A binder for this site has to cover greasy side chains that lie among acidic ones on a mostly helical surface, gaining nonpolar contact without leaving charges short of partners. The target is a DUF4168 domain-containing protein from Nannocystis, possibly one domain of it.

Target sequence: MFLALVVACGGSGGKVDQAVAIAKELREKPDEAEKILGAHQMTAEQWETLMYEIADDPAMAEQFEAGLQKK

The starting binder is a nanobody, numbered sequentially rather than by an antibody scheme: DVQLVESGGGLVQPGGSLRLSCAASGDIFRNSLMGWYRQAPGKQRELVATIRVSGSTNYADSVKGRFTISRDNAKNTVYLQMNSLRPEDTAVYYCNAFRLRGGVIPERYWGQGTLVTVSS

This is the structural model for those sequences.
Amino acid sequence: MFLALVVACGGSGGKVDQAVAIAKELREKPDEAEKILGAHQMTAEQWETLMYEIADDPAMAEQFEAGLQKK
Amino acid sequence: DVQLVESGGGLVQPGGSLRLSCAASGDIFRNSLMGWYRQAPGKQRELVATIRVSGSTNYADSVKGRFTISRDNAKNTVYLQMNSLRPEDTAVYYCNAFRLRGGVIPERYWGQGTLVTVSS
């Protein structure tokens, strides 16, 4: 079954787009951070790991920055 | 309160070397992922190298083996040693600091940039 290969290729792009959405919500409502992360089924530890993974990867950092510039 | 100041840019011939420095002020340096980005005319800004507080590094494929990022935490300074420079490395180089305020809110700080020109 080759679905795992397709998921691996799509997973990085999807998680960066999700991270952009979450980051925008966090910037708009910083006092509601725990609530926002919980709504996305994410702990603060998972969020921290994701943020540094993205910031540390040239392709993901580029996608993340481009996403933040959109409306 | 946080300021990032790059220096060390200039004109160099292909095959040459330059060392960029970025001095940070304020309290951000000690807890930040530090990095270098570059932007050539007409192109998008791209990540060149990062260094974590731990000292762990990452590089864009285009610079691996030629560029080395390092940090001096006592001086709140990050460096980019650029060897074997090519015309394609010509760009404005930006220092960058990234951290999570309160463990969750992404904050990113940019310097004003230093120009590196590689030309024969």
């Amino acid at each position: 079954m080759f679905l795992a290969l397709v998921v691996a290729c799509g997973g990085s792009g999807g998680k960066v787009d999700q991270a952009v959405a979450i980051a925008k919500e966090l910037r708009e409502k910083p006092d509601e951070a725990e609530k926002i992360l919980g709504a996305h089924q994410m702990t603060a530890e998972q969020w921290e790991t994701l943020m540094y993974e993205i910031a540390d990867d040239p392709a993901m950092a580029e996608q993340f920055e481009a996403g933040l510039q959109k409306k | 309160d946080v300021q990032l100041v790059e220096s060390g840019g200039g004109l160099v011939q292909p095959g040459g070397s330059l060392r960029l420095s970025c001095a940070a002020s304020g309290d951000i340096f000690r807890n930040s992922l530090m990095g270098w980005y570059r932007q050539a005319p007409g192109k998008q800004r791209e990540l060149v190298a990062t260094i974590r507080v731990s000292g762990s590094t990452n590089y864009a494929d285009s610079v691996k083996g030629r560029f080395t990022i390092s940090r001096d935490n006592a001086k709140n300074t990050v460096y980019l040693q650029m060897n074997s420079l090519r015309p394609e490395d010509t760009a404005v180089y930006y220092c960058n600091a990234f951290r999570l305020r309160g463990g969750v809110i992404p904050e990113r700080y940019w310097g004003q940039g230093t120009l590196v020109t590689v030309s024969s």

All structures, and all verdicts on whether binding rises, falls or holds, are computed rather than measured. Each mutant is compared with its parent, the best design up to that point.

The binder's G103, in CDR3, only grazes target W47. Should G103T be considered a gain-of-binding mutant? No, it is predicted to lose binding, and glycine stays. The threonine finds no lasting partner. Binder R101 gains a salt bridge to target E48, but binder F98 leaves target M51 and Y52, suggesting that a branched residue here unsettles the loop.

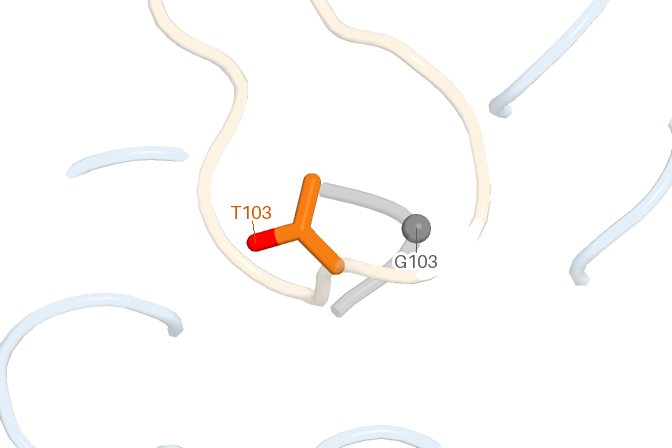
G103T, with the old binder laid onto the new pose, the old residue gray and the new orange; target residues, blue in these close-ups, are too distant to appear. In every panel, a dashed line is a polar contact in that particular model; the description keeps to bonds found in a majority of the models.

What consequence does G103H, at the same lightly touching position, have for binding? Essentially none is predicted, so the parent stands. The histidine merely brushes target A44, W47 and E48, while binder V104 loses its packing against W47.

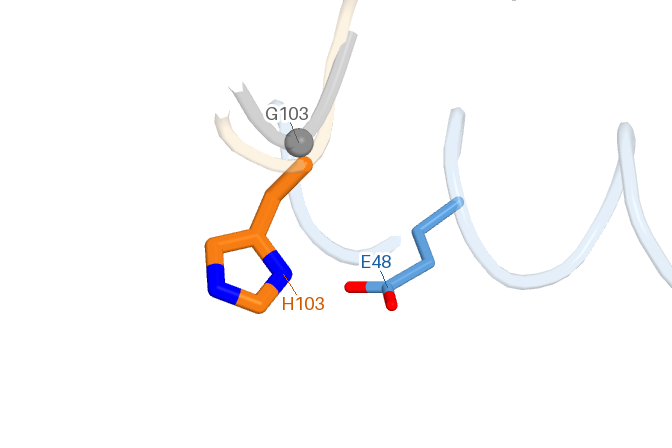
G103H beside target E48.

The binder's L100, also in CDR3, rests against target E48, M51 and Y52. Would L100M be a step backward? No, it is a predicted step forward, and the mutant becomes the parent. Methionine keeps those partners, adds target W47 and makes a backbone hydrogen bond with Y52. Its longer, flexible chain probably fits this patch better, although binder V104 gives up some packing.

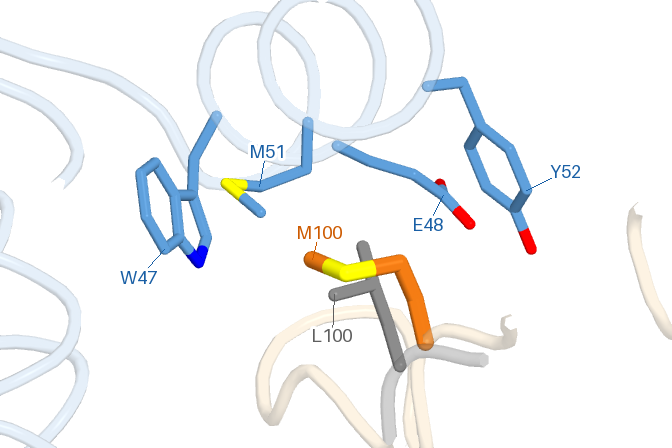
L100M among target W47, E48, M51 and Y52.

Further along CDR3, binder I105 now barely reaches target L26 and P30. Is I105Y a good idea or a bad one? A good one: predicted affinity rises, and tyrosine is carried forward. It hydrogen-bonds to the backbone of target P30, plausibly anchoring the loop in a way that isoleucine's hydrocarbon side chain cannot.

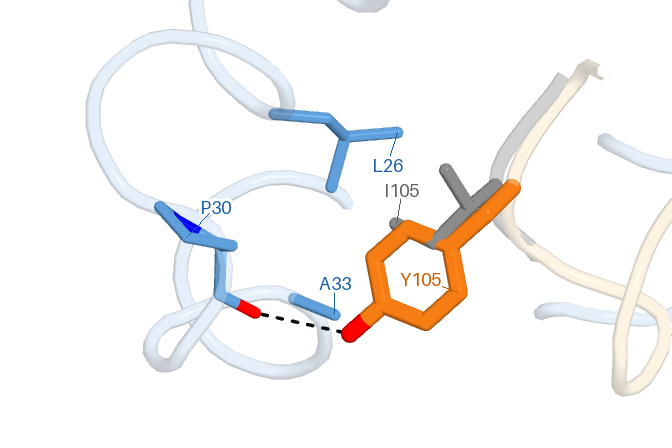
I105Y near target L26, P30 and A33.

The binder's R99, in CDR3, has only glancing contact with target Y52. Does R99Y leave the target bound more firmly? No, far less firmly in the model, and arginine stays. Tyrosine touches Y52 just as faintly, and binder A60 loses contact with target P58. These contacts do not explain so large a drop.

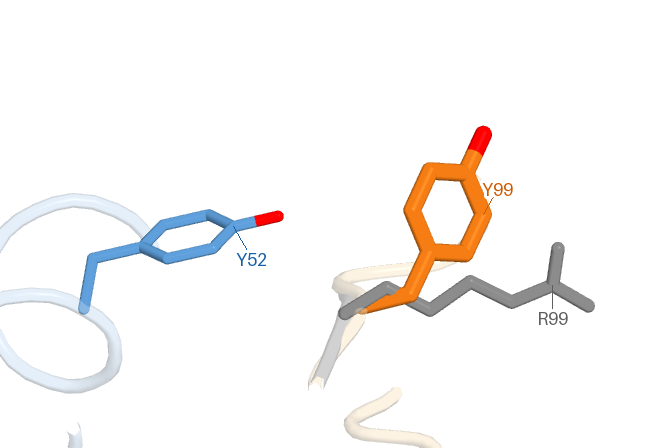
R99Y beside target Y52.

In CDR1, binder L33 lies against target Y52, A55 and D56. Would L33V be expected to bind less well than the parent? Yes, it is predicted to bind far less well, so leucine remains. The nanobody adopts a different pose, with valine against target E48 and Y52. The shorter side chain may be unable to reach A55 and D56 as leucine does.

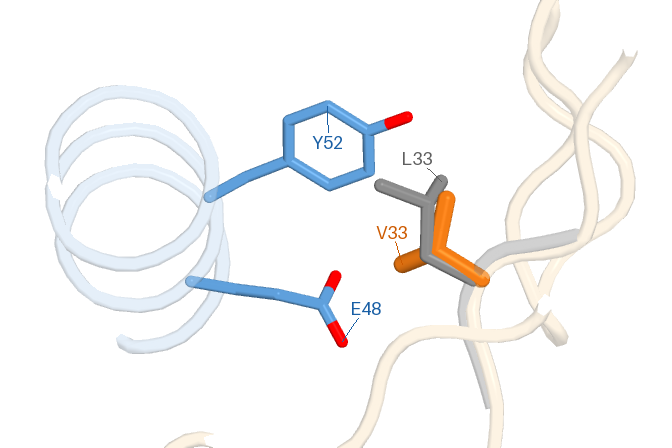
L33V with target E48 and Y52, the old binder laid onto the new pose.

Binder M100 sits among target W47, E48, M51 and Y52. Does M100K count as a gain in binding? No, it brings a large predicted loss and is set aside. The model cannot place this mutant with confidence. Although E48 is close, lysine probably puts its charge in a spot that favors a nonpolar chain.

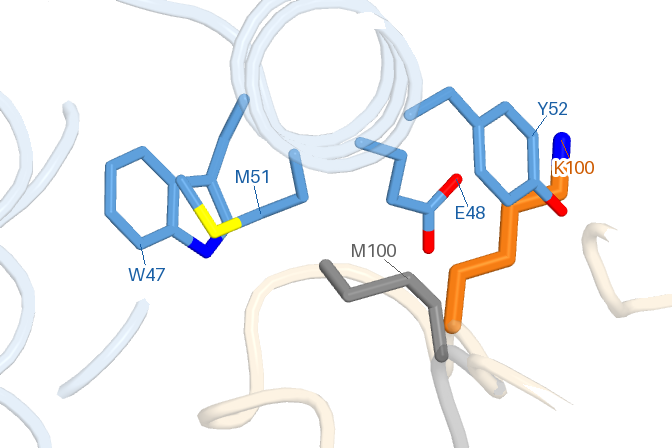
M100K with target W47, E48, M51 and Y52.

The binder's N31, in CDR1, skims target Y52. What does N31I do to binding? Computed binding becomes far weaker, and asparagine stays. Isoleucine makes no steady contact, while binder S32 gains a hydrogen bond to target Y52 and binder R52 loses packing on target D56. The shape of CDR1 may be disturbed, but the contacts leave the size of the loss unexplained.

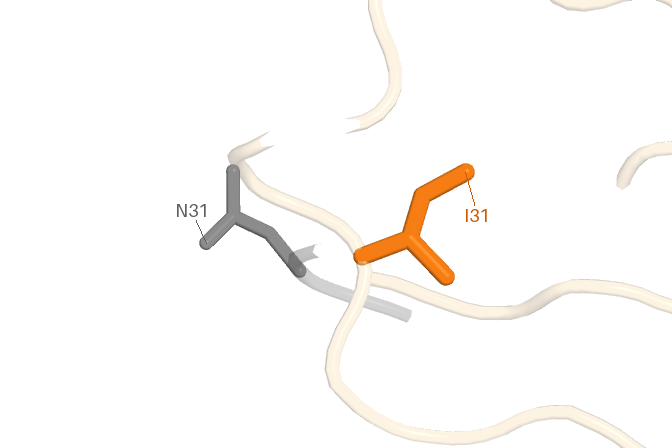
N31I, with no target residue near enough to draw.

In the parent, which now carries M100 and Y105, binder G103 lightly touches target A44, W47 and E48. Would G103H be a step backward here? No, it is a modelled step forward, and histidine is kept. It now packs against target E48 and hydrogen-bonds to it, while binder Y105 settles onto target P30 and A33. The two intervening replacements may have positioned the loop so that histidine can reach the acid.

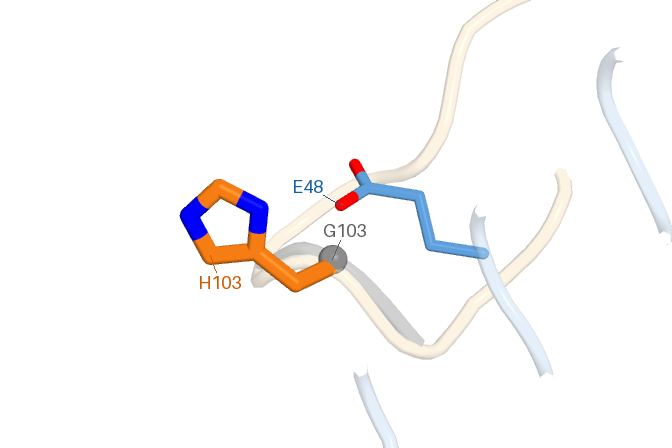
G103H in the updated parent, beside target E48.

Binder R108, in CDR3, forms a salt bridge with target E65. Is R108W good or bad for binding? Good, by prediction, and this mutant becomes the parent. Tryptophan lies against target M51 and F64, and the binder's framework residue R45 takes over the bridge to E65. The likely benefit is that more nonpolar surface is covered while the acid still has a partner.

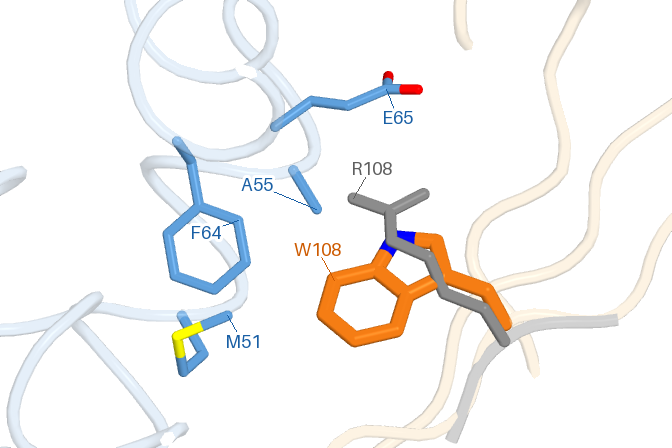
R108W with target M51, A55, F64 and E65.

The binder's P106, in CDR3, leans on target W47. Is the target held more firmly with P106V? No, the predicted hold is much weaker, so proline stays. Valine contacts target M51 instead, and binder W108 shifts from M51 to target A55. Proline's rigid ring probably sets a loop shape that serves its neighbors too.

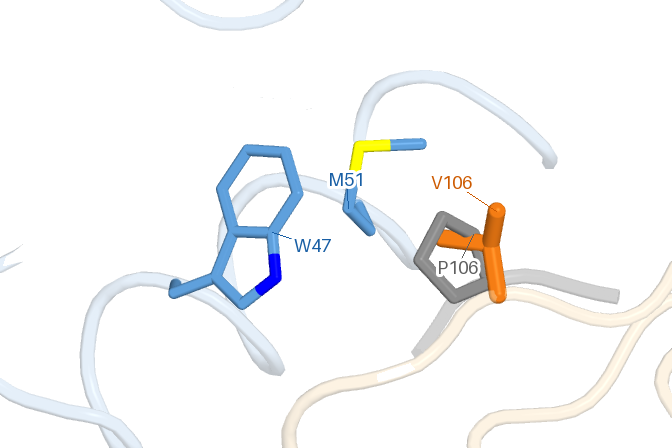
P106V near target W47 and M51.

In CDR2, binder Y59 hardly touches target P58. Should one expect Y59I to bind less well? No, comparable binding is expected, and the parent is retained. Isoleucine has no stable target contact, but there was apparently little to lose.

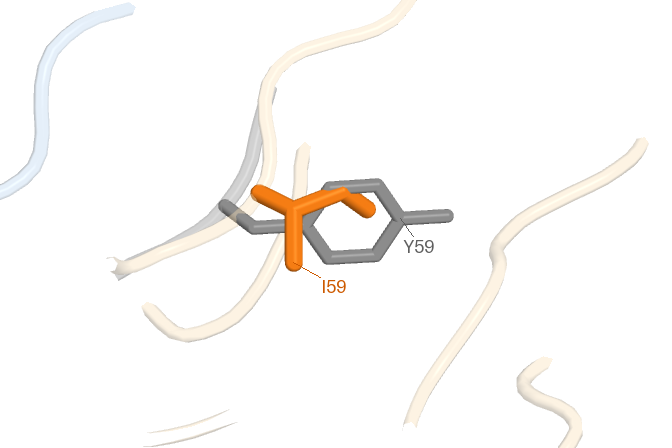
Y59I, with no target residue close enough to show.

Binder M100 still contacts target W47, E48, M51 and Y52. Is M100A a gain-of-binding mutant? No, predicted binding falls sharply, and methionine remains. No reliable pose emerges. A lone methyl group presumably leaves too much of this patch unfilled.

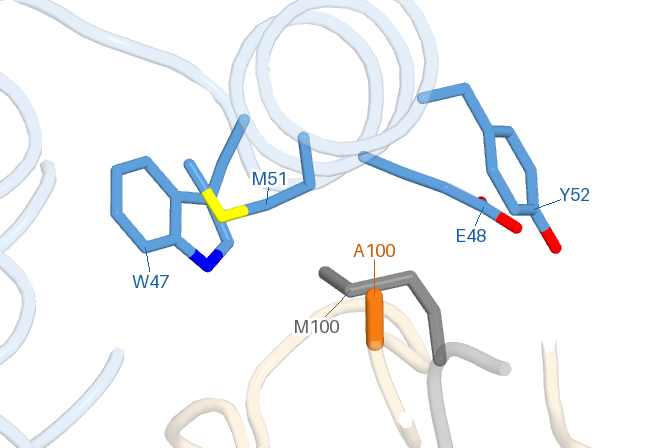
M100A with target W47, E48, M51 and Y52.

The binder's N58, in CDR2, packs against target D56 and hydrogen-bonds to its backbone. What follows from N58L? Modelled binding becomes much weaker, and the replacement is dropped. Leucine keeps the packing but cannot make the hydrogen bond. Binder L33, Q44 and L47 also lose contacts, suggesting that this bond helps seat the whole nanobody.

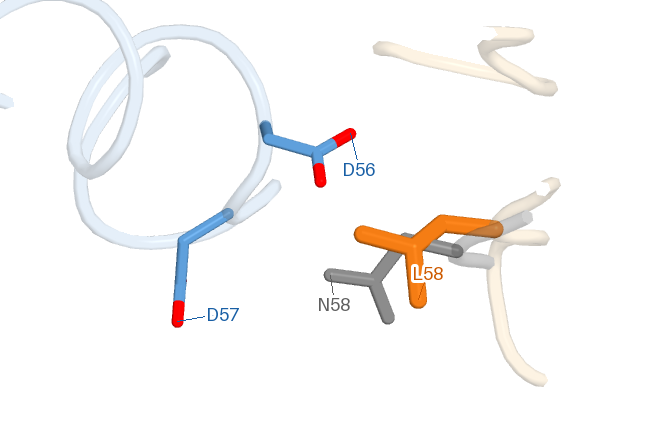
N58L beside target D56 and D57.

Binder H103 packs against target E48 and shares a hydrogen bond with it. Would returning to glycine, H103G, be a step backward? No, the prediction is more like standing still, and histidine stays. Glycine only skims target A44, W47 and E48. With binder W108 present, the histidine's bond may be dispensable, though the contacts do not show why.

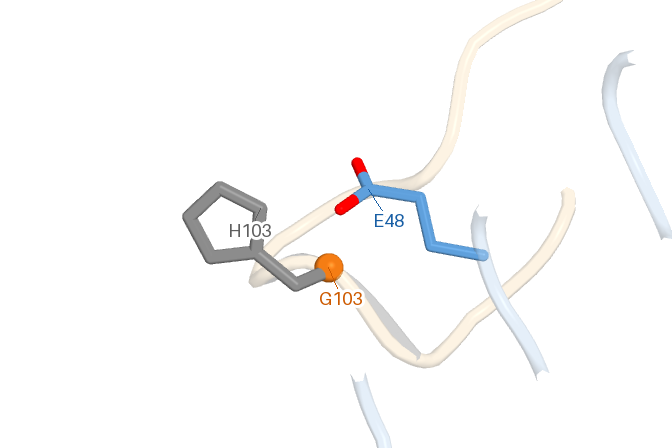
H103G beside target E48.

The binder's F98, in CDR3, covers target M51, Y52 and A55. Is F98Y a good idea? No, predicted binding drops steeply, so phenylalanine is kept. Tyrosine touches the same residues, while binder P106 loses target W47 and binder Y105 picks up target L26. The added hydroxyl may be costly to bury or may nudge the loop out of place.

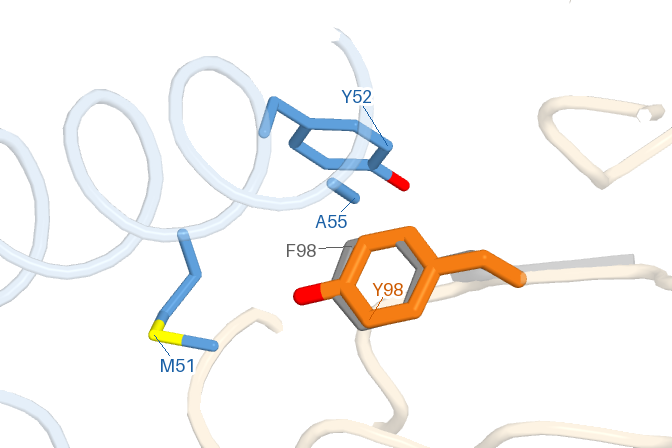
F98Y against target M51, Y52 and A55.

Binder M100 spans target W47, E48, M51 and Y52, with a backbone hydrogen bond to Y52. Does restoring leucine, M100L, give a firmer grip? No, the computed grip is weaker, and methionine stays. Leucine retains the hydrogen bond and the other partners but misses W47, which points to reach as methionine's advantage.

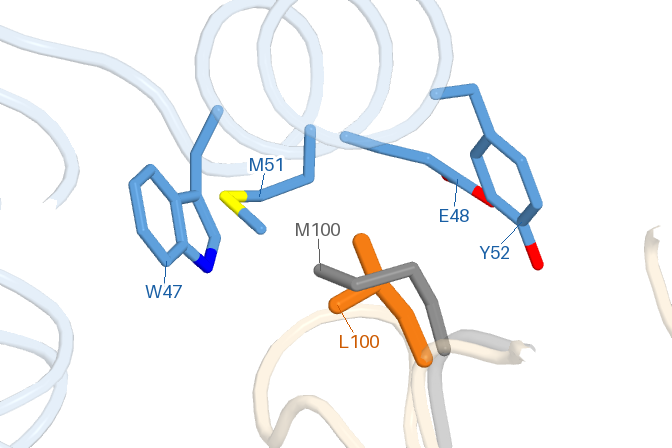
M100L among target W47, E48, M51 and Y52.

The best design overall carries L100M, G103H, I105Y and R108W. It is predicted to bind far better than the starting nanobody, and its interface is modelled with confidence.

Final sequence: DVQLVESGGGLVQPGGSLRLSCAASGDIFRNSLMGWYRQAPGKQRELVATIRVSGSTNYADSVKGRFTISRDNAKNTVYLQMNSLRPEDTAVYYCNAFRMRGHVYPEWYWGQGTLVTVSS

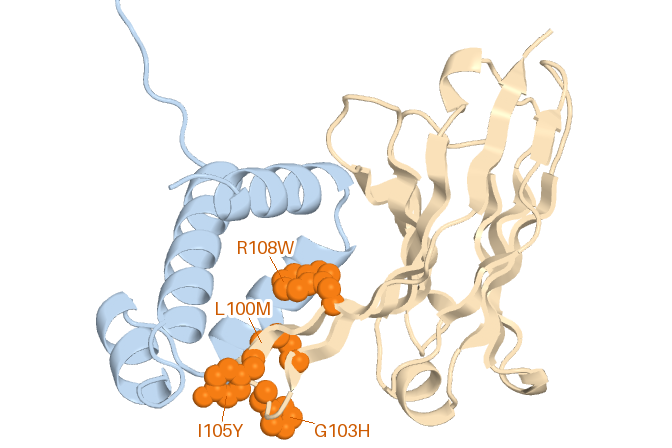
The final complex, with the target pale blue, the binder pale orange and the side chains that differ from the start as orange spheres.

The predictions favor a binder that covers the target's W47, M51, Y52, A55 and F64 with closely fitting nonpolar side chains. On the binder, that means methionine's length at 100, phenylalanine at 98, leucine at 33, proline at 106 and tryptophan at 108.

Around this patch, they favor polar partners: binder T50, R52 and N58 for target D56, binder R45 for target E65, and binder Y105 for the backbone of target P30. Binder position 103 accepts glycine or histidine, with histidine's benefit depending on the rest of the loop, and position 59 tolerates isoleucine.

The models argue against a charge or a tiny side chain at binder position 100, a hydroxyl at 98, valine at 33 or 106, threonine at 103, and losing the hydrogen bond at 58. They also favor keeping binder N31 and R99, since a residue that scarcely touches the target can still be costly to replace.